# Changing a minibinder against glutamyl-tRNA synthetase

The target is glutamyl-tRNA synthetase from leotiomyceta, possibly a single domain of it.

Target sequence: MADILPPLPAEYARGLELIDAAHAQDSRTAEGPDGTTIPYELKYAQKMTKWLARLCPEASPVLQLACRAQHFRRWEIPRSSYPMTRPGYLTWRAKLKAQAASQVAELLASPEIQPPIPEEARSRIAALIRKENLKADEETQVLEDAACLVFLDDQFDDFESKSDLDEAKMIGILQKTWGKMGEKGRQLALEMNHSDRAKELIGKALAG

Starting binder sequence: MDDFSGSSDELFDFLFERLEEEMYEEGFDIDELFEVWDEHPDELDVLFDALLFSDDDDAEEIVDILVEIFMTLLRNR

Predicted starting complex, target first:
């Protein structure tokens, strides 16, 4: 049974709808319920929200919207927009975060949202999307944990089964992923329903 | 770059040089690499942050892991 987040005030619920409508414009698809398809970024936003509920059951409306808006319109800036160099990669990552923060802040200022979401809240949502002060900001850490949990829950087993990486390298990946998470994220990763193989690898990574 | 100065900065150079070599040997081009990156954005965000920006000093092993990740994704398209 999935955990439930606190209900959103009306203006924030409307903001969530606008964020989801924007995600729904992603031409990429993912598998939805009953074999249907849904836009890829909408599915990703749903997965992030699921883990937010477990990480932070009292999540404020601000954090709920920041979480829902992760990867906002990232398809607009494909990796090919920047060269395969260190400066190209770093500029691409910075552009993704800056554009998402700016576009979401502008979206949440829409006159369609009544009563208005306060400017302070919109600014805080933008700051969370940019991951400002990661090491000092507990809510930014929650969002980082959620991303790691989506990877571990949704993608790790498939990757492990297809790769030629030896066991030591798989353990290394897990150790470094663990290092990115806070205490709550790590606990949820241990409680997660892993395959028998993933449980074995995680056990070895934590023993080392 | 005159000396090995830090794991993160040197890892990008090693990674991209090694990846270009491996891709050339198997007949993959840069456009396919960009497509793979855009097809697997969530995995690659997490893996890159975890491996490339960690405090780990083992640059060669990290490069080997990242090269194999990309080659796995390319081979399984």
């Amino acid at each position: 049974m999935a955990d439930i987040l606190p209900p959103l005030p009306a203006e924030y619920a409307r903001g969530l709808e606008l964020i989801d409508a924007a995600h729904a414009q992603d031409s990429r698809t993912a598998e939805g319920p009953d074999g249907t398809t849904i836009p890829y970024e909408l599915k990703y936003a749903q997965k992030m929200t699921k883990w937010l509920a477990r990480l932070c059951p009292e999540a404020s409306p601000v954090l709920q919207l920041a979480c829902r808006a992760q990867h906002f319109r990232r398809w607009e800036i494909p990796r090919s927009s920047y060269p395969m160099t260190r400066p190209g990669y770093l500029t691409w990552r910075a552009k993704l975060k800056a554009q998402a923060a700016s576009q979401v802040a502008e979206l949440l200022a829409s006159p369609e949202i009544q009563p208005p979401i306060p400017e302070e809240a919109r600014s805080r949502i933008a700051a969370l999307i940019r991951k400002e002060n990661l090491k000092a900001d507990e809510e930014t850490q929650v969002l980082e944990d959620a991303a790691c949990l989506v990877f571990l829950d949704d993608q790790f087993d498939d990757f492990e089964s297809k790769s030629d990486l030896d066991e030591a390298k798989m353990i290394g990946i897990l150790q470094k992923t663990w290092g990115k998470m806070g205490e709550k994220g790590r606990q949820l990763a241990l409680e997660m329903n892993h395959s028998d193989r993933a449980k074995e690898l995680i056990g070895k990574a934590l023993a080392g | 770059m005159d000396d090995f100065s830090g794991s993160s900065d040197e890892l990008f150079d090693f990674l991209f040089e090694r990846l270009e070599e491996e891709m050339y040997e198997e007949g993959f081009d840069i456009d396919e690499l960009f497509e793979v990156w855009d097809e697997h954005p969530d995995e690659l965000d997490v893996l890159f942050d975890a491996l490339l920006f960690s405090d780990d000093d083992d640059a060669e092993e990290i490069v080997d892991i990242l090269v194999e990740i990309f080659m796995t994704l390319l081979r399984n398209r």

All structures and outcomes here come from computational prediction, and none is measured in an assay.

## 1. I69L and R75F

The I69L and R75F variant is predicted to be a far worse binder than the starting design. In the binder's third helix, Leu69 rests against target Phe159 as isoleucine does. Phe75, however, finds no steady partner, whereas arginine forms a salt bridge with target Asp164. Binder Ile30 also leaves target Met84. The lost charge pair is a plausible cause, though the changes are not tested separately. The starting sequence remains the working design.

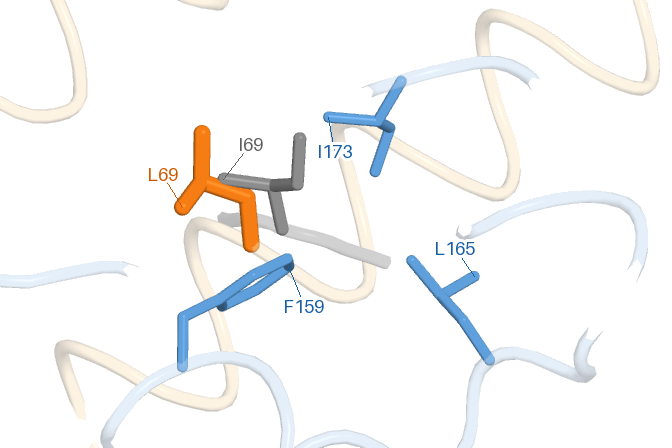
I69L beside target Phe159, Leu165 and Ile173, with the old side chain gray, the new one orange and target residues blue. Here and below, any dashes link polar atoms that lie close in one sampled model; the text follows the consensus of the predictions, so the two can differ.

## 2. F34I, L47V and F53N

With F34I, L47V and F53N, the binder appears in the model to bind far less tightly. In the working design, second-helix Phe34 lies against target Arg79, Ser80 and Met84, Leu47 meets Phe151 and Ile173, and loop residue Phe53 covers Tyr89 and Leu90. Each replacement removes hydrophobic surface, which may leave too little to hold the binder in place. The variant has no reliable pose, so its contacts cannot be read.

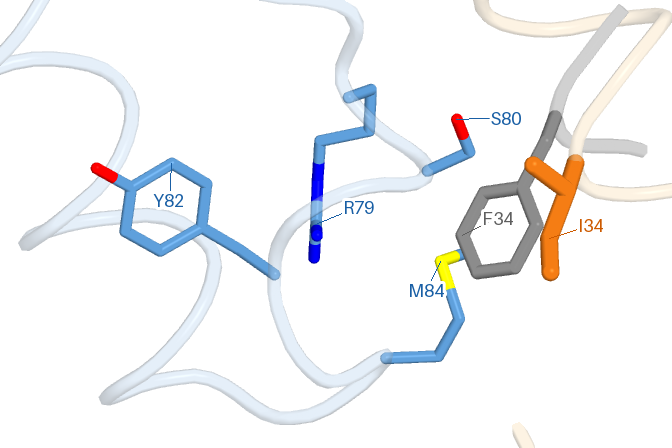
F34I with target Arg79, Ser80, Tyr82 and Met84.

## 3. P41F

For P41F, predicted binding improves. Proline at this second-helix position touches only target Arg74, while phenylalanine also reaches His71, Trp92 and Leu96. The ring probably fills aromatic and aliphatic space that proline leaves empty. Nearby polar contacts rearrange: binder Asp42 leaves target Tyr40 and pairs with Arg74, Asp45 switches its salt bridge from Arg74 to Arg93, and Asp38 gains a backbone hydrogen bond to Arg74. P41F enters the working design.

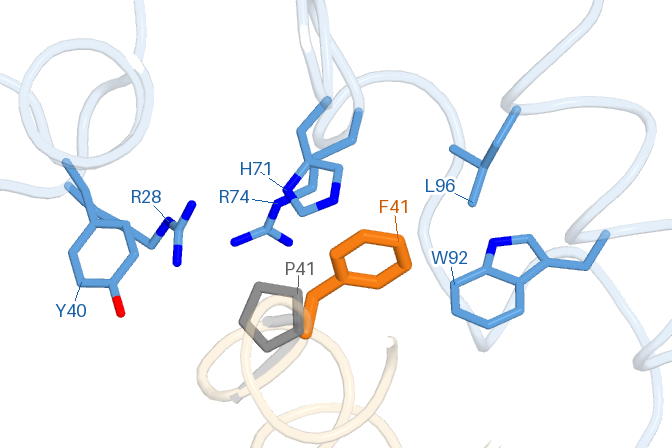
P41F among target Arg28, Tyr40, His71, Arg74, Trp92 and Leu96.

## 4. W37M

Swapped into the working design, W37M severely impairs predicted binding. Trp37, in the binder's second helix, sits among target Arg79, Met84, Tyr89 and Trp92, and with methionine the model cannot place the binder with confidence. Methionine is hydrophobic too, so the result suggests that this site needs the breadth and rigidity of the indole ring. Trp37 stays.

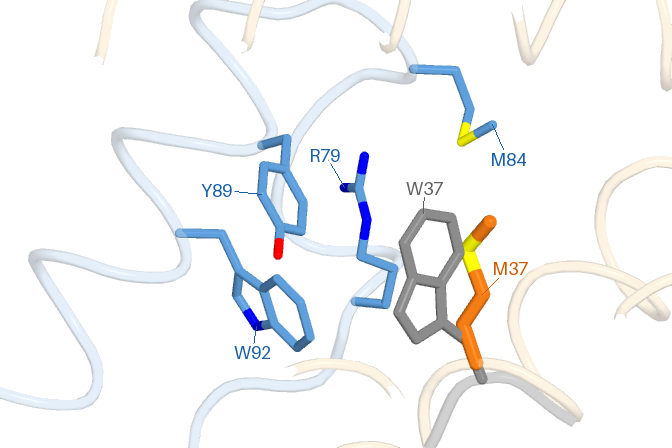
W37M, laid onto the earlier design's pose, with target Arg79, Met84, Tyr89 and Trp92.

## 5. D38W and D42V

D38W and D42V together greatly undermine the modelled interaction. Binder Asp38 hydrogen-bonds to the backbone of target Arg79 and makes a backbone hydrogen bond with Arg74. Tryptophan trades these for packing against Arg74, Trp75 and Pro78. Binder Val42 still touches target Tyr44 and His71, but gives up aspartate's hydrogen bond to His71 and salt bridge with Arg74. The added nonpolar surface seems not to repay the polar contacts lost along this stretch of the second helix.

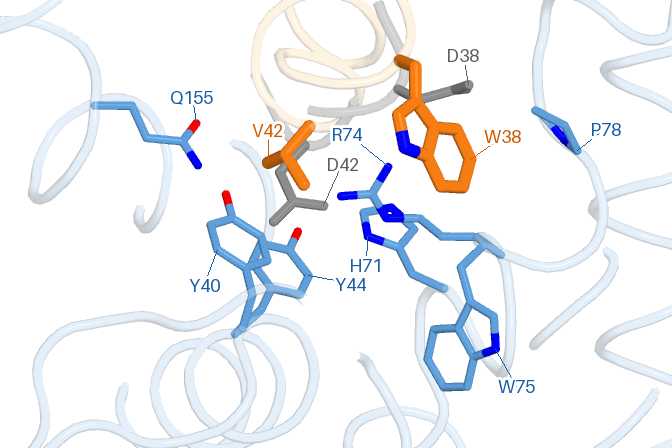
D38W and D42V with target Tyr40, Tyr44, His71, Arg74, Trp75, Pro78 and Gln155.

## 6. D42Y and E43R

The D42Y and E43R variant is computed to be a much poorer binder than the working design. Binder Tyr42 lies against target Tyr40 and Tyr44 and hydrogen-bonds to Asp154, abandoning His71 and Arg74. Binder Arg43 keeps target Phe151 and gains a salt bridge with Asp158. Further along the helix, binder Val46 loses target Ala147, and Ala50 loses Lys176 and Lys180. The larger side chains may unseat the helix, at a cost the new polar pairs do not cover.

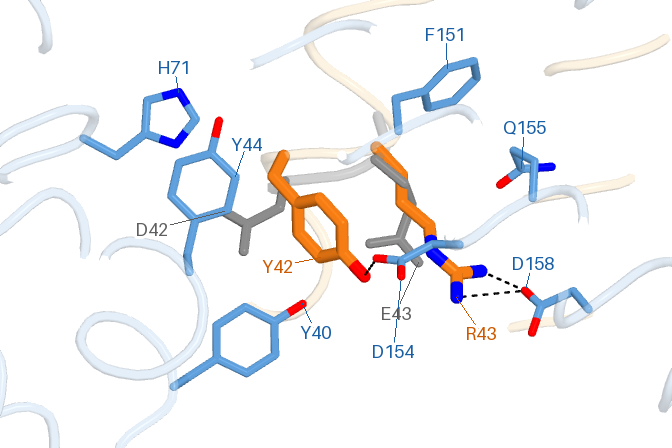
D42Y and E43R with target Tyr40, Tyr44, His71, Phe151, Asp154, Gln155 and Asp158.

## 7. E43Q and E68F

With E43Q and E68F, the binder is expected to hold the target less tightly. Binder Gln43 retains target Phe151 but not Gln155. In the third helix, Phe68 lies along target Leu165, Asp166 and Lys169, losing glutamate's hydrogen bond to the Asp164 backbone. Binder Ala50 and Thr72 also slip from target Lys180 and Lys162, respectively. These losses may outweigh the relief of removing a negative charge beside Asp164.

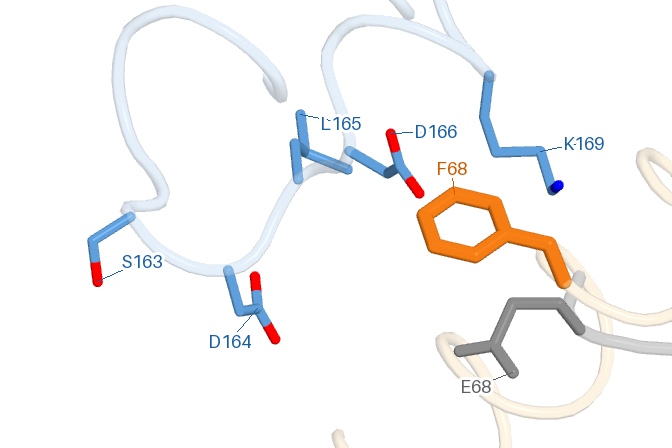
E68F with target Ser163, Asp164, Leu165, Asp166 and Lys169.

## 8. L51F

For L51F, predicted binding holds about level. At the end of the binder's second helix, leucine touches target Lys176, and phenylalanine extends to Ile173 as well. Binder Asp57 picks up a salt bridge with Lys176. The site evidently has room for a ring without rewarding it, and the working design keeps Leu51.

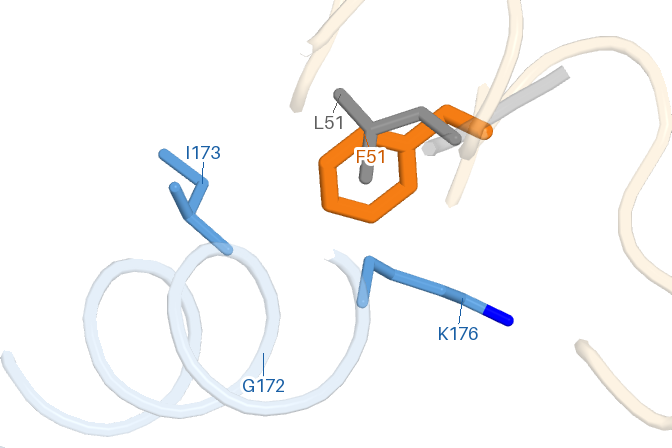
L51F beside target Gly172, Ile173 and Lys176.

## 9. D56E

Placed in the working design, D56E hardly alters predicted binding. Binder Asp56, in the loop after the second helix, forms a salt bridge with target Lys176, which the longer glutamate only grazes. The bridge is probably worth little, as is common where water competes for both charges. The change is not kept.

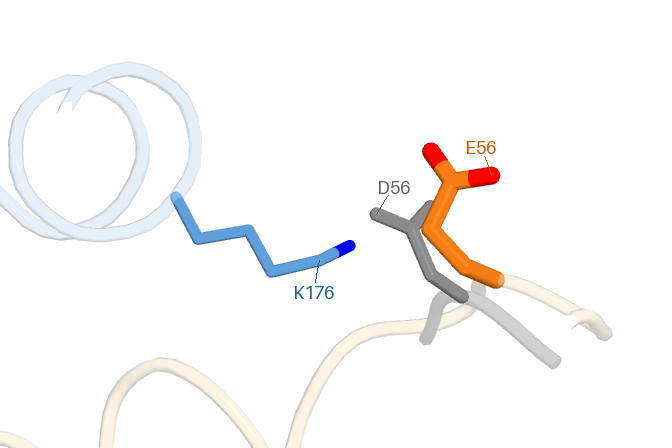
D56E beside target Lys176.

## 10. D42P and E43M

With D42P and E43M, the modelled interaction is reinforced. Binder Pro42 nestles against target Tyr40, Tyr44 and His71. It gives up aspartate's bonds to His71 and Arg74, but also removes a negative charge near target Glu41. Binder Met43 keeps target Phe151 and Gln155 and reaches on to Phe159.

A compact ring and a flexible nonpolar chain plausibly suit these aromatic surroundings better than acids do, although either change could supply most of the gain. The result also shows that the polar bonds of Asp42, lost in designs 5 and 6 too, are not indispensable. Both changes are carried forward.

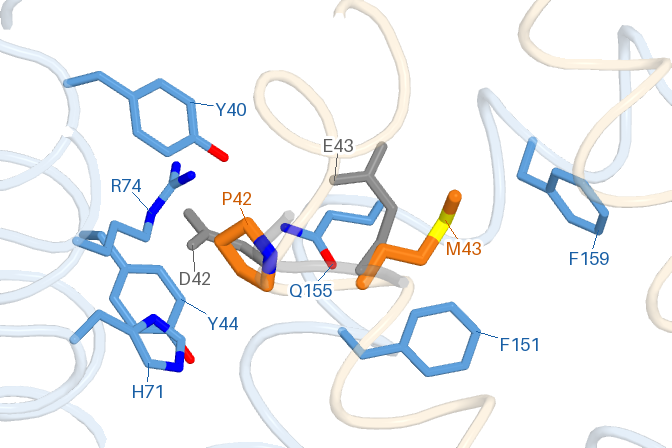
D42P and E43M with target Tyr40, Tyr44, His71, Arg74, Phe151, Gln155 and Phe159.

## 11. I69W

The I69W variant is predicted to be a far weaker binder than the working design. Where isoleucine touches only target Phe159, tryptophan hydrogen-bonds to that residue's backbone and spreads onto Lys162, Ser163 and Leu165. The binder shifts, however, and first-helix Asp9 and Phe12 lose their hold on target Arg86. The indole seems too bulky to fit without disturbing a distant part of the interface.

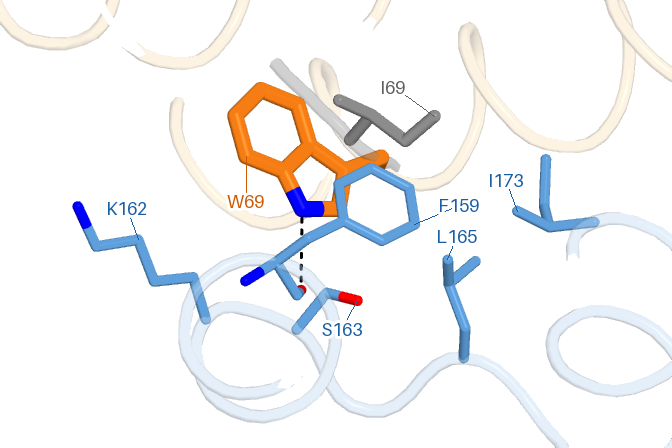
I69W with target Phe159, Lys162, Ser163, Leu165 and Ile173.

## 12. F53Y, D56S and I65V

With F53Y, D56S and I65V, the binder appears in the model to bind about as tightly as before. Binder Phe53 by now only brushes target Leu90, and tyrosine makes no lasting contact. Ser56 drops the salt bridge with target Lys176, which agrees with design 9. In the third helix, Val65 meets target Leu165, Lys169 and Ile173 just as isoleucine does. These positions seem tolerant, and the working design is unchanged.

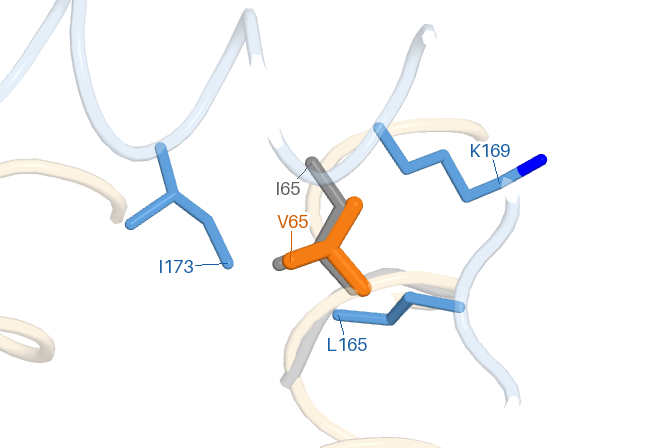
I65V with target Leu165, Lys169 and Ile173.

## 13. F12M, D29T and I69V

For F12M, D29T and I69V together, predicted binding improves. In the binder's first helix, Met12 keeps phenylalanine's contacts with target Arg86 and Tyr89 and adds Leu90. Binder Asp13 gains a salt bridge with Arg86, and Phe16 now leans on that arginine too. Binder loop position 29 has no steady target contact before or after. Val69 still meets target Phe159, while neighboring Glu68 loses its hydrogen bond to target Asp164.

Closer seating of the first helix around Arg86 is a reasonable explanation, but no single change can be credited. All three join the working design.

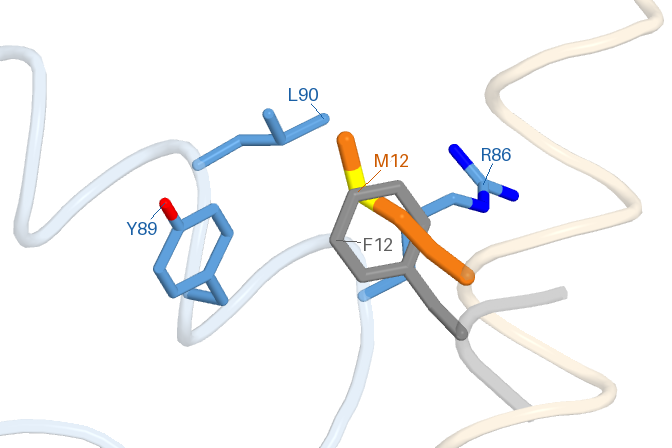
F12M with target Arg86, Tyr89 and Leu90.

## 14. L51F

Swapped into the updated working design, L51F leaves predicted binding essentially as it is. The ring again adds target Ile173 to leucine's contact with Lys176, and binder Asp9 gains a backbone hydrogen bond to target Arg86. As in design 8, the extra contact brings no clear benefit, so Leu51 stays.

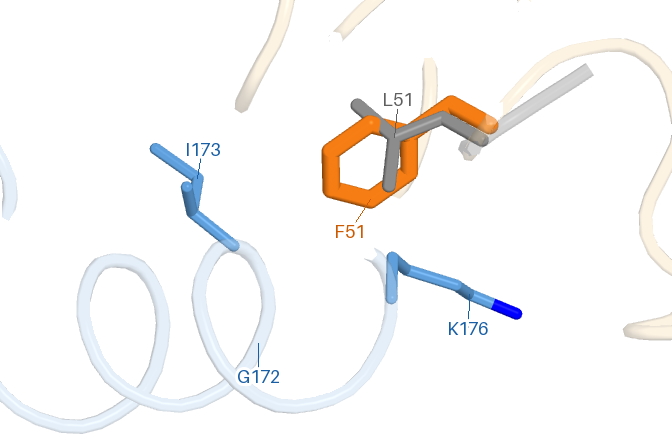
L51F with target Gly172, Ile173 and Lys176.

## 15. V46A, L47W and E68Y

V46A, L47W and E68Y sharply weaken the computed interaction. Binder Val46 sits against target Ala147, Cys148 and Phe151, whereas alanine only skims the surface. Binder Trp47 keeps Phe151, adds Ile173 and hydrogen-bonds to Thr177. Binder Tyr68 moves off target Leu165 onto Phe159, Asp166, Lys169 and Met170, hydrogen-bonding to the Asp164 and Asp166 backbones.

The binder's position changes, and its Leu19 and Glu20 leave target Met84. Shrinking one well-seated side chain while enlarging two others probably spoils the overall fit.

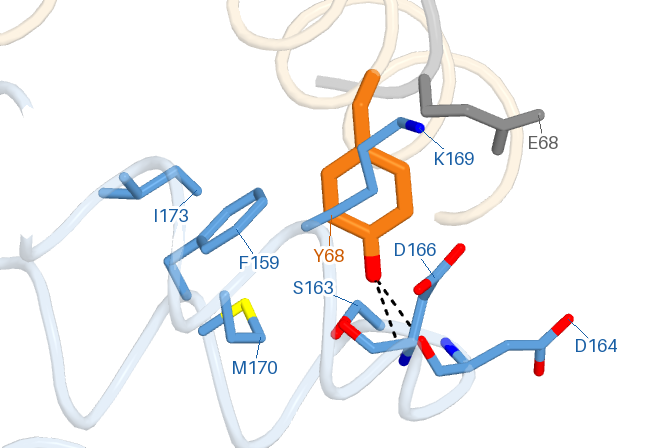
E68Y with target Phe159, Ser163, Asp164, Asp166, Lys169, Met170 and Ile173.

## 16. D9Y, D49T and N76Q

The D9Y, D49T and N76Q variant is predicted to be about as good a binder as the working design. Binder Tyr9 replaces a salt bridge to target Arg86 with a backbone hydrogen bond, and packs against Arg86 and Leu90. Binder Thr49 hydrogen-bonds to target Lys180 in place of a salt bridge, removing a like charge near Glu144. Binder Gln76 touches target Lys162 as asparagine does. The exchanges may cancel or may each be small, and none is adopted.

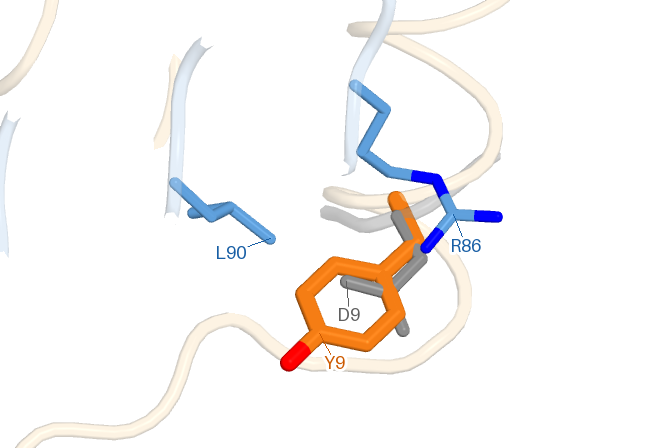
D9Y with target Arg86 and Leu90.

## 17. D2E and L51F

With D2E and L51F, the expected grip on the target is about the same. Neither acid at binder position 2 contacts the target steadily. Phe51 once more spans target Ile173 and Lys176, and binder Asp57 pairs with that lysine. Added contacts around Lys176 again seem to count for little, and the working design stands.

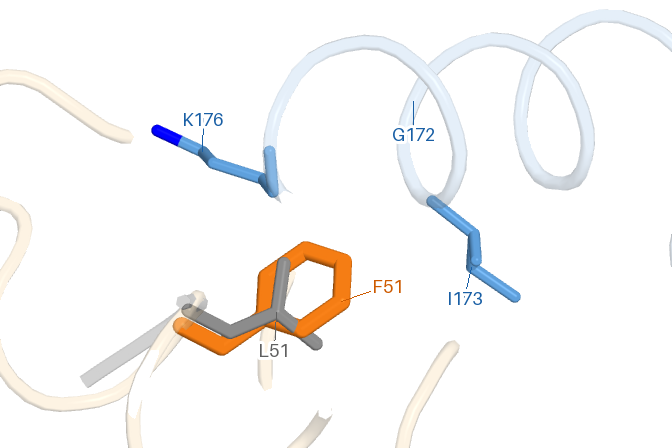
L51F near target Gly172, Ile173 and Lys176.

## 18. I30N, E39Y and M43Q

For I30N, E39Y and M43Q, predicted binding worsens greatly. In the binder's second helix, Asn30 all but loses isoleucine's contact with target Met84. Gln43 touches target Phe151 and Gln155 but lacks methionine's contact with Phe159. Tyr39 engages more than glutamate does, lying against target Tyr40 and making backbone hydrogen bonds with it and Thr29. Putting amides against two hydrophobic patches is the likeliest cost, though the tyrosine cannot be ruled out.

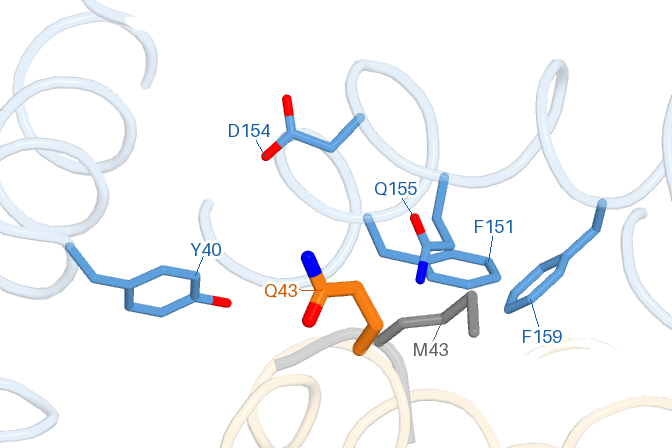
M43Q with target Tyr40, Phe151, Asp154, Gln155 and Phe159.

## The best design and what the target favors

Design 13 is the best overall, carrying F12M, D29T, P41F, D42P, E43M and I69V. It is predicted to bind far better than the starting design, with a confidently modelled interface.

Final binder sequence: MDDFSGSSDELMDFLFERLEEEMYEEGFTIDELFEVWDEHFPMLDVLFDALLFSDDDDAEEIVDILVEVFMTLLRNR

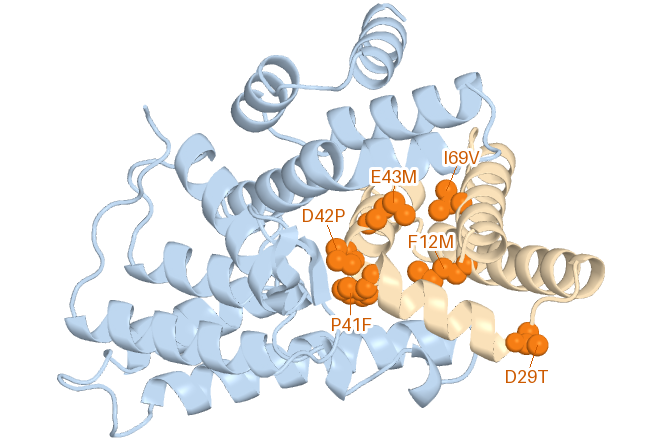
The final complex, with the target pale blue, the binder pale orange and side chains that differ from the start as orange spheres.

The predictions favor a second helix that presents large aromatic side chains to the target's aromatic and arginine-rich surface. The clearest evidence is for binder Trp37, among target Arg79, Met84, Tyr89 and Trp92, and Phe41, against His71, Arg74, Trp92 and Leu96, since each is tested alone.

The remaining preferences rest largely on combined changes. Target Met84 favors hydrophobic partners such as binder Ile30 and Phe34. The patch around target Phe151 and Phe159 suits moderate nonpolar side chains: Met43, Val46, Leu47 and valine or isoleucine at 69. Compact Pro42 fits against target Tyr40, Tyr44 and His71, and Met12 fits beside Arg86, Tyr89 and Leu90. Among polar contacts, those of binder Asp38 with the target Arg79 backbone, Arg75 with Asp164, and Asp13 with Arg86 look worth keeping. Binder positions 51 and 56, near target Lys176, tolerate the substitutions tried without predicted gain.

The predictions disfavor replacing Trp37 with a slimmer side chain, putting polar residues against the hydrophobic patches, and adding tryptophan at 69. Combinations with new aromatics at 38, 42, 47 or 68 also fare poorly. Extra bulk appears to help where it fills available space, and to hurt where it pushes the rest of the binder out of place.